Scientist: The binder covers a stretch of strands and adjoining loops on a carboxypeptidase regulatory-like domain-containing protein from a Myxococcales bacterium.

The target sequence is MSQRSKQRRGGAPQRRSRRWLLMTLGSAFLAVGCLSPTLPLPPPDKPDVEGPDQDGYVTLSGWVPAYSLAQALNLRTGEIAGQVTDASGRYEFKLRAEMGDDCVFWFDDDTERSPSVRFEIR

The starting design, a 93-residue helical minibinder, is DELDEEEREELAEELYQRMVRRFQRNNDLIEEVLEEAKASEEVRERFRSYKRYQERALREFYRELRGERSRSSIIRVFAQFAKKYANAFREYQ

Computed backbone of the complex, before any changes:
Amino acid sequence: MSQRSKQRRGGAPQRRSRRWLLMTLGSAFLAVGCLSPTLPLPPPDKPDVEGPDQDGYVTLSGWVPAYSLAQALNLRTGEIAGQVTDASGRYEFKLRAEMGDDCVFWFDDDTERSPSVRFEIR
Amino acid sequence: DELDEEEREELAEELYQRMVRRFQRNNDLIEEVLEEAKASEEVRERFRSYKRYQERALREFYRELRGERSRSSIIRVFAQFAKKYANAFREYQ
Repeated sequence: MSQRSKQRRGGAPQRRSRRWLLMTLGSAFLAVGCLSPTLPLPPPDKPDVEGPDQDGYVTLSGWVPAYSLAQALNLRTGEIAGQVTDASGRYEFKLRAEMGDDCVFWFDDDTERSPSVRFEIR
Repeated sequence: DELDEEEREELAEELYQRMVRRFQRNNDLIEEVLEEAKASEEVRERFRSYKRYQERALREFYRELRGERSRSSIIRVFAQFAKKYANAFREYQ
């Protein structure tokens, strides 16, 4: 039992870099066809928006599936930003934007893209 | 973890192509979003400029991979570049 869930890093500080190596975690699974691998992803919830800050960036935050690339695009400027989520699925990243800008948000779980959701910076 | 020249070249090429495929896939997805959102021609042009920047970044990445002699250092270069991936467009700005 001790080796299982208690791989407590042997008492040394664990390098956290592994939780960000999601490009190698296409361990997506799932060759088991009986698990509905073909269902479309749902659109995400609209991001929570904070800002803009004094440098002109808003902070977008929320939740998508774990180990997904969350991205947003500012439809006025064409700027794109994003973040790969860890096991929690939490994202928090900055995008340059002004009040009233139209943006779109989506995520990609390494097998398919979610529908986008359009939102306005308020 | 030292590699002979052939092994080093094979690893560097494999990691480079893996990153190229990831950029291509993500760019294809962004193109879908631009089309669905009916993005302006100005926004589409900025994305094309971003793709040219990506091509330059990938060439530099490949050069860095090939400059290393050990498995661990090659993997470190790959991991560092991968960590910057989601922010690459902002750095272009």

How do they meet?

Colleague: The binder's first helix forms salt bridges with target Asp108, Asp110 and Arg113, and rests against target Leu75, Ile80 and Trp106. Its second and third helices cover the target from Thr77 to Gly82. The structures are computed, and every verdict on binding is a prediction drawn from the modeled interface, not a measurement.

Scientist: Each substitution goes into the binder's running best. What does Arg90Lys do?

Colleague: It scores level with the start, which remains the running best. Arg90, on helix 3, only grazes target Tyr57, Ile80 and Lys94, and lysine finds no lasting partner. The binder shifts and its Phe89 leaves target Gly78 and Glu79, apparently at little cost.

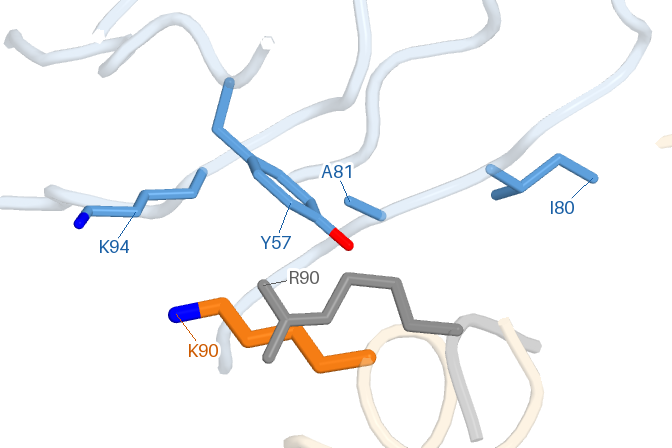
Arg90Lys near target Tyr57, Ile80 and Lys94, with the old side chain gray, the new one orange and target residues blue. Only one of the repeated predictions is pictured each time, with dashes for its possible hydrogen bonds; the description keeps to bonds found in a majority of the models.

Scientist: And Phe47Lys, on helix 2?

Colleague: That is predicted to diminish binding, so it is dropped. Phenylalanine lies against target Ile80, whereas lysine makes no stable contact and the binder shifts. A charged side chain is probably a poor substitute beside that hydrophobic residue.

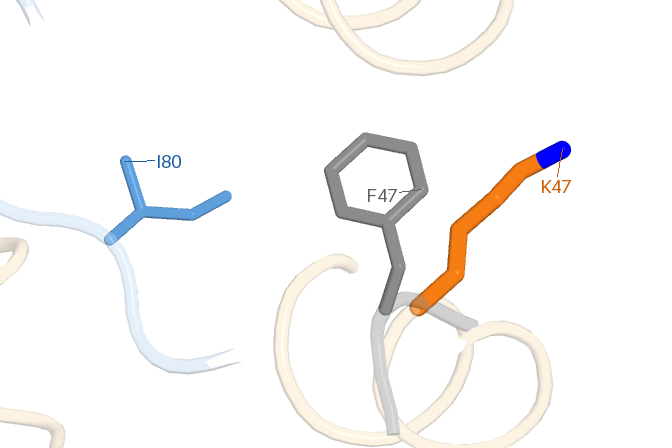
Phe47Lys with target Ile80.

Scientist: What about Ile30Phe, on helix 1?

Colleague: The calculation strongly disfavors it. Isoleucine touches target Ile80, and the ring reaches Leu73 and Trp106 as well. But the binder moves, separating its Leu29 from target Asp108 and its Phe47 from target Ile80. The extra bulk may disturb more packing than it adds.

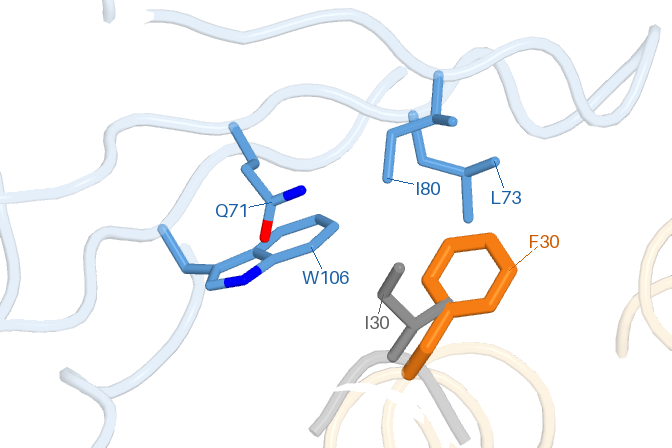
Ile30Phe among target Gln71, Leu73, Ile80 and Trp106.

Scientist: How does Val33Ala fare, further along that helix?

Colleague: It is predicted to boost binding and becomes the running best. Valine packs against target Trp106 and Arg113, while alanine only brushes Leu73, Leu75 and Val104. The binder resettles: its Arg18 pairs with target Asp110, and its Arg22 gains target Leu69 and Asp108. Some contacts go, including the salt bridge from binder Glu32 to target Arg113. The smaller side chain seems to let the whole helix sit better.

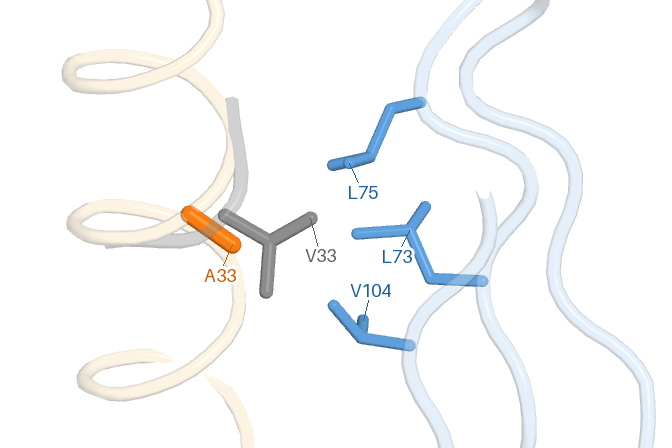
Val33Ala near target Leu73, Leu75 and Val104, with the old binder overlaid on the new pose.

Scientist: What happens with Tyr50His, on helix 2?

Colleague: It scores about even with the running best and isn't kept. Tyrosine rests on target Ile80, and histidine scarcely reaches it in a shifted pose. Close packing from this position appears dispensable.

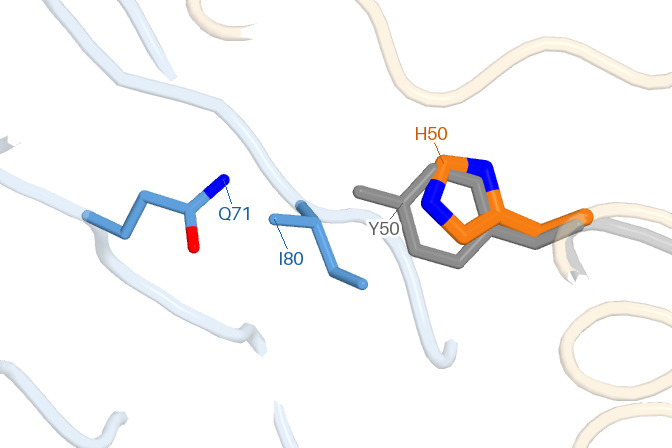
Tyr50His beside target Gln71 and Ile80.

Scientist: And Leu29Asp, on helix 1?

Colleague: It is predicted to destabilize the complex severely. Leucine lies against target Trp106 and Arg113. Aspartate keeps Arg113 but loses the tryptophan and puts a negative charge near target Asp108. The binder shifts, breaking salt bridges from its Arg18 and Arg22. Repulsion and lost hydrophobic packing probably both contribute.

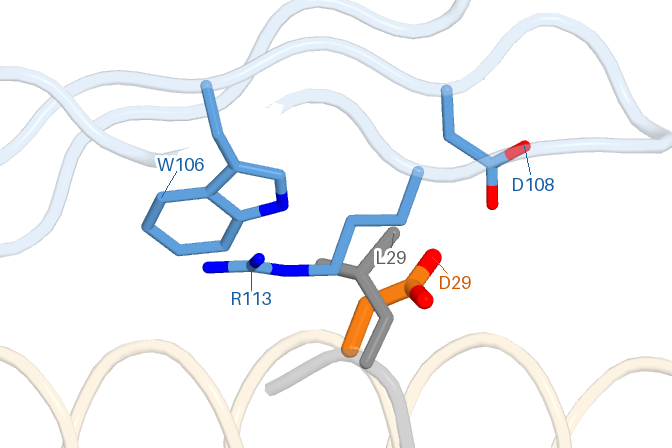
Leu29Asp near target Trp106, Asp108 and Arg113, with the old binder overlaid on the new pose.

Scientist: What does Asn87Pro do to helix 3?

Colleague: Predicted binding is essentially unchanged, so Asn87 stays. Asparagine skims target Gly82, and proline skims Ile80 through Gly82. Proline often strains helices, and binder Arg22 loses its salt bridges here, so the contacts don't explain the tolerance.

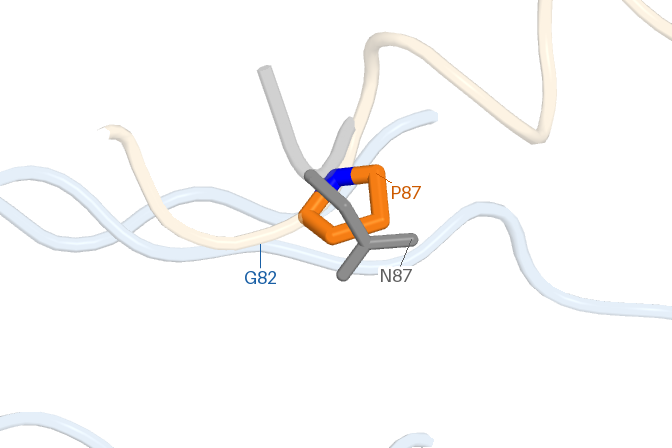
Asn87Pro beside target Gly82.

Scientist: How about Asn26Gln, on helix 1?

Colleague: The calculation has no clear preference, and Asn26 is retained. Asparagine hydrogen-bonds to target Trp106, while the longer glutamine bonds to and packs against target Gln71. Binder Arg22 still touches target Asp108 but loses that salt bridge. One polar contact may simply replace another.

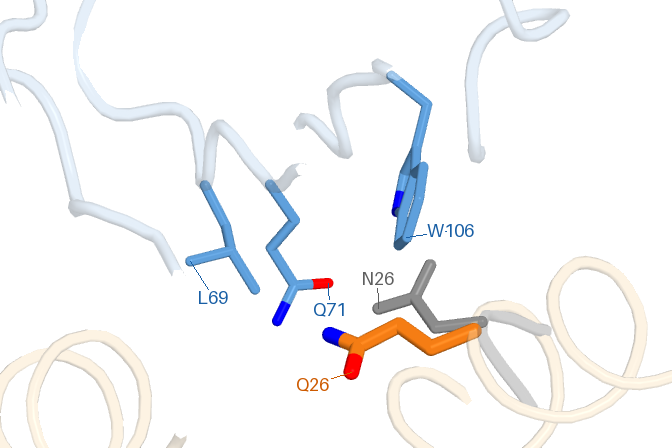
Asn26Gln among target Leu69, Gln71 and Trp106, with the old binder overlaid on the new pose.

Scientist: And Phe89Ile, on helix 3?

Colleague: It scores alongside the running best without replacing it. Phenylalanine touches target Gly78 and Ile80, and isoleucine keeps only Ile80. A nonpolar side chain seems sufficient here, with or without a ring.

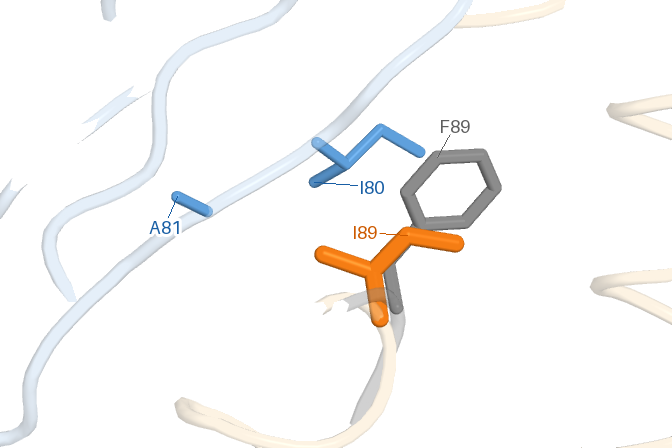
Phe89Ile near target Ile80 and Ala81, with the old binder overlaid on the new pose.

Scientist: What comes of Val43Gln, on helix 2?

Colleague: It scores far below the running best. Valine sits against Thr77 in a target loop. Glutamine keeps that contact and adds a hydrogen bond to the backbone of target Arg76, but the binder shifts. Fitting in the longer side chain may cost more than the bond returns.

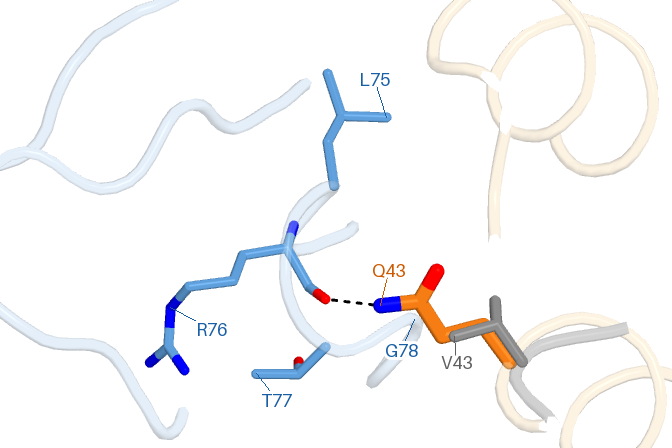
Val43Gln by target Leu75 through Gly78, with the old binder overlaid on the new pose.

Scientist: What about Arg22Tyr, on helix 1?

Colleague: This variant is heavily disfavored by the calculation. Arginine lies on target Leu69 and forms salt bridges with Asp108 and Asp110. With tyrosine, the binder can't be placed reliably, so its contacts are unknown. Losing a positive charge beside an acidic patch is a plausible cause, although Asn87Pro loses those bridges with no predicted penalty.

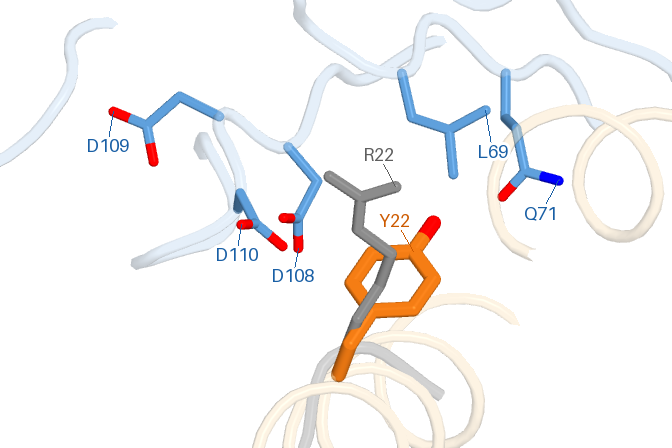
Arg22Tyr near target Leu69, Asp108 and Asp110, with the variant overlaid on the earlier design's pose.

Scientist: And Tyr50Arg?

Colleague: Predicted binding diminishes sharply. Arginine gives up tyrosine's close packing on target Ile80, and the binder adopts a different pose. Histidine also loosens that contact, so the loss alone can't explain it. A long, charged side chain may fit badly where a largely neutral ring is tolerated.

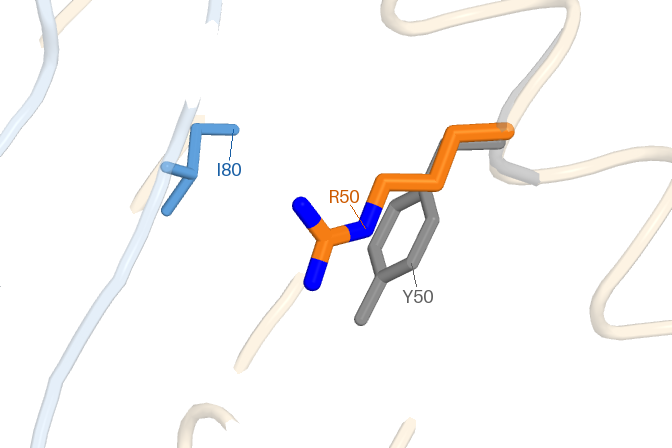
Tyr50Arg with target Ile80, with the old binder overlaid on the new pose.

Scientist: How does Val43Ala compare?

Colleague: It is predicted to stabilize the complex, and joins Val33Ala in the running best. Alanine still touches target Thr77, and binder Arg46 now packs against target Gly78 and Glu79. Given the glutamine result, a small side chain probably lets helix 2 approach this loop more closely.

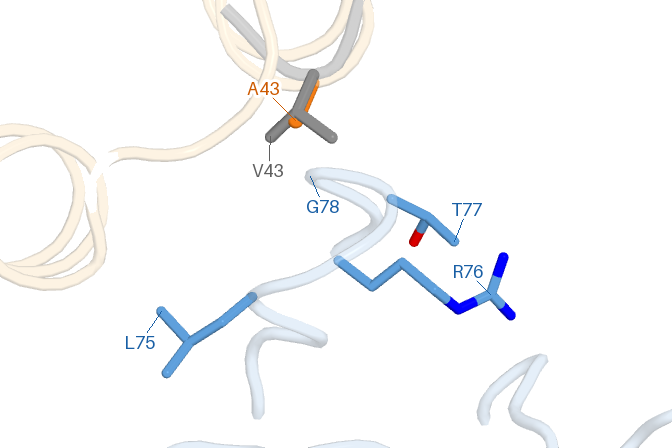
Val43Ala by target Leu75 through Gly78, with the old binder overlaid on the new pose.

Scientist: What does Leu29Met do?

Colleague: It leaves predicted binding about where it is, so leucine stays. Methionine keeps leucine's contacts with target Trp106 and Arg113 but not Ser116, and binder Arg25 loses a backbone hydrogen bond to target Arg113. Unlike aspartate, it preserves the hydrophobic packing, which may be what matters.

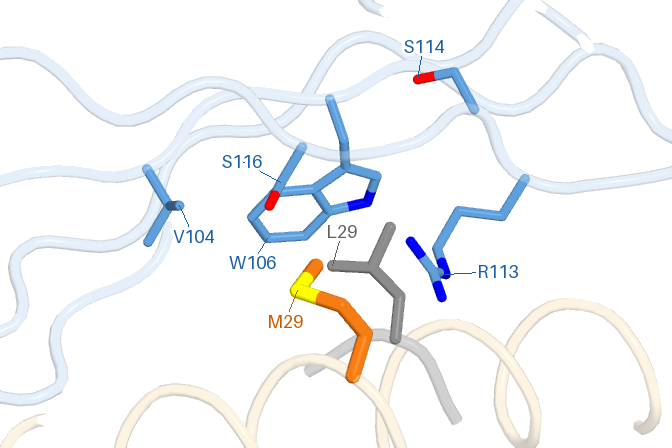
Leu29Met near target Trp106, Arg113 and Ser116.

Scientist: And Ala43Arg?

Colleague: The calculation disfavors it by a wide margin. Alanine fits against target Thr77, but arginine yields no trustworthy placement of the binder. That is consistent with limited room: alanine scores above valine, and both longer side chains score far below.

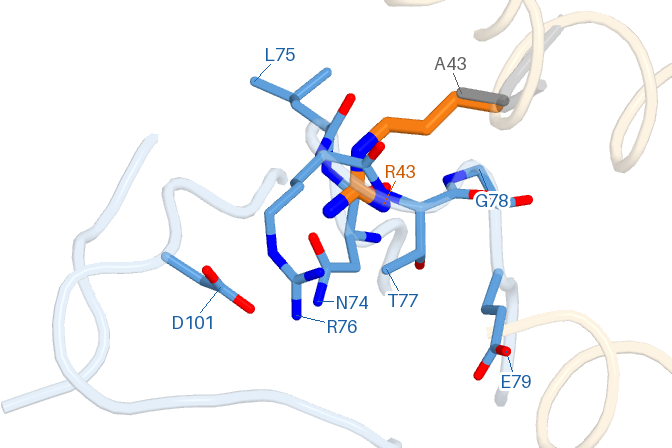
Ala43Arg by target Arg76, Thr77 and Glu79, with the variant overlaid on the earlier design's pose.

Scientist: What about Ala37Val, on helix 1?

Colleague: It scores much the same as the running best and isn't adopted. Both side chains rest on target Leu75, so there seems to be room for valine but no reward.

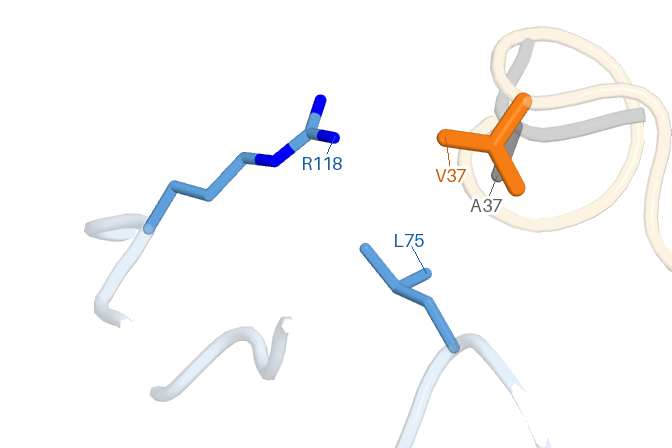
Ala37Val near target Leu75 and Arg118, with the old binder overlaid on the new pose.

Scientist: And Glu6Ile, near the start of helix 1?

Colleague: It is predicted to be neutral, and Glu6 stays. Neither side chain holds a contact with the target, which likely explains the indifference.

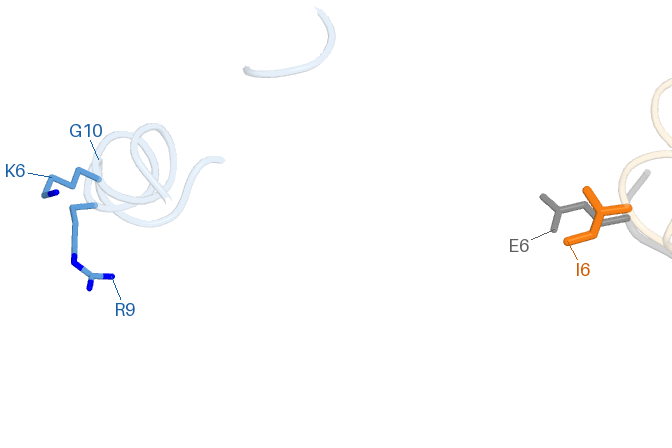
Glu6Ile with target Lys6, Arg9 and Gly10.

Scientist: Which design comes out best overall?

Colleague: Val33Ala+Val43Ala, which scores far above the start and has a confidently predicted interface.

Its sequence is DELDEEEREELAEELYQRMVRRFQRNNDLIEEALEEAKASEEARERFRSYKRYQERALREFYRELRGERSRSSIIRVFAQFAKKYANAFREYQ

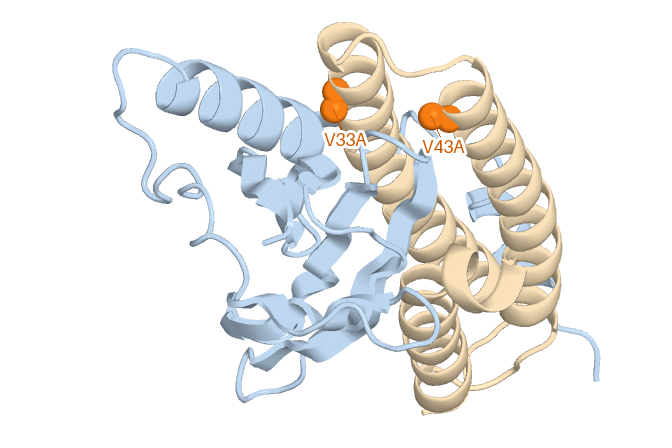
The final complex, with the target pale blue, the binder pale orange and the substituted side chains as orange spheres.

Scientist: So what does this target want from a binder?

Colleague: The predictions favor arginines at binder positions 18, 22 and 25, facing target Asp108 and Asp110, though only position 22 is probed directly. Next comes hydrophobic packing: leucine or methionine at 29 against target Trp106, and isoleucine at 30 against target Leu73, Ile80 and Trp106. Binder Leu34 and Ala37 cover target Leu75, while Tyr50 and Phe89 cover target Ile80. Binder Asn26 and Arg46 add hydrogen bonds to target Trp106 and the Thr77 backbone.

At binder positions 33 and 43 the predictions favor alanine, apparently because it lets the helices settle. They disfavor long side chains at 43, phenylalanine at 30, aspartate at 29, tyrosine at 22, lysine at 47 and arginine at 50. On this surface, an extra local contact can come with much weaker predicted binding when it displaces the rest of the binder.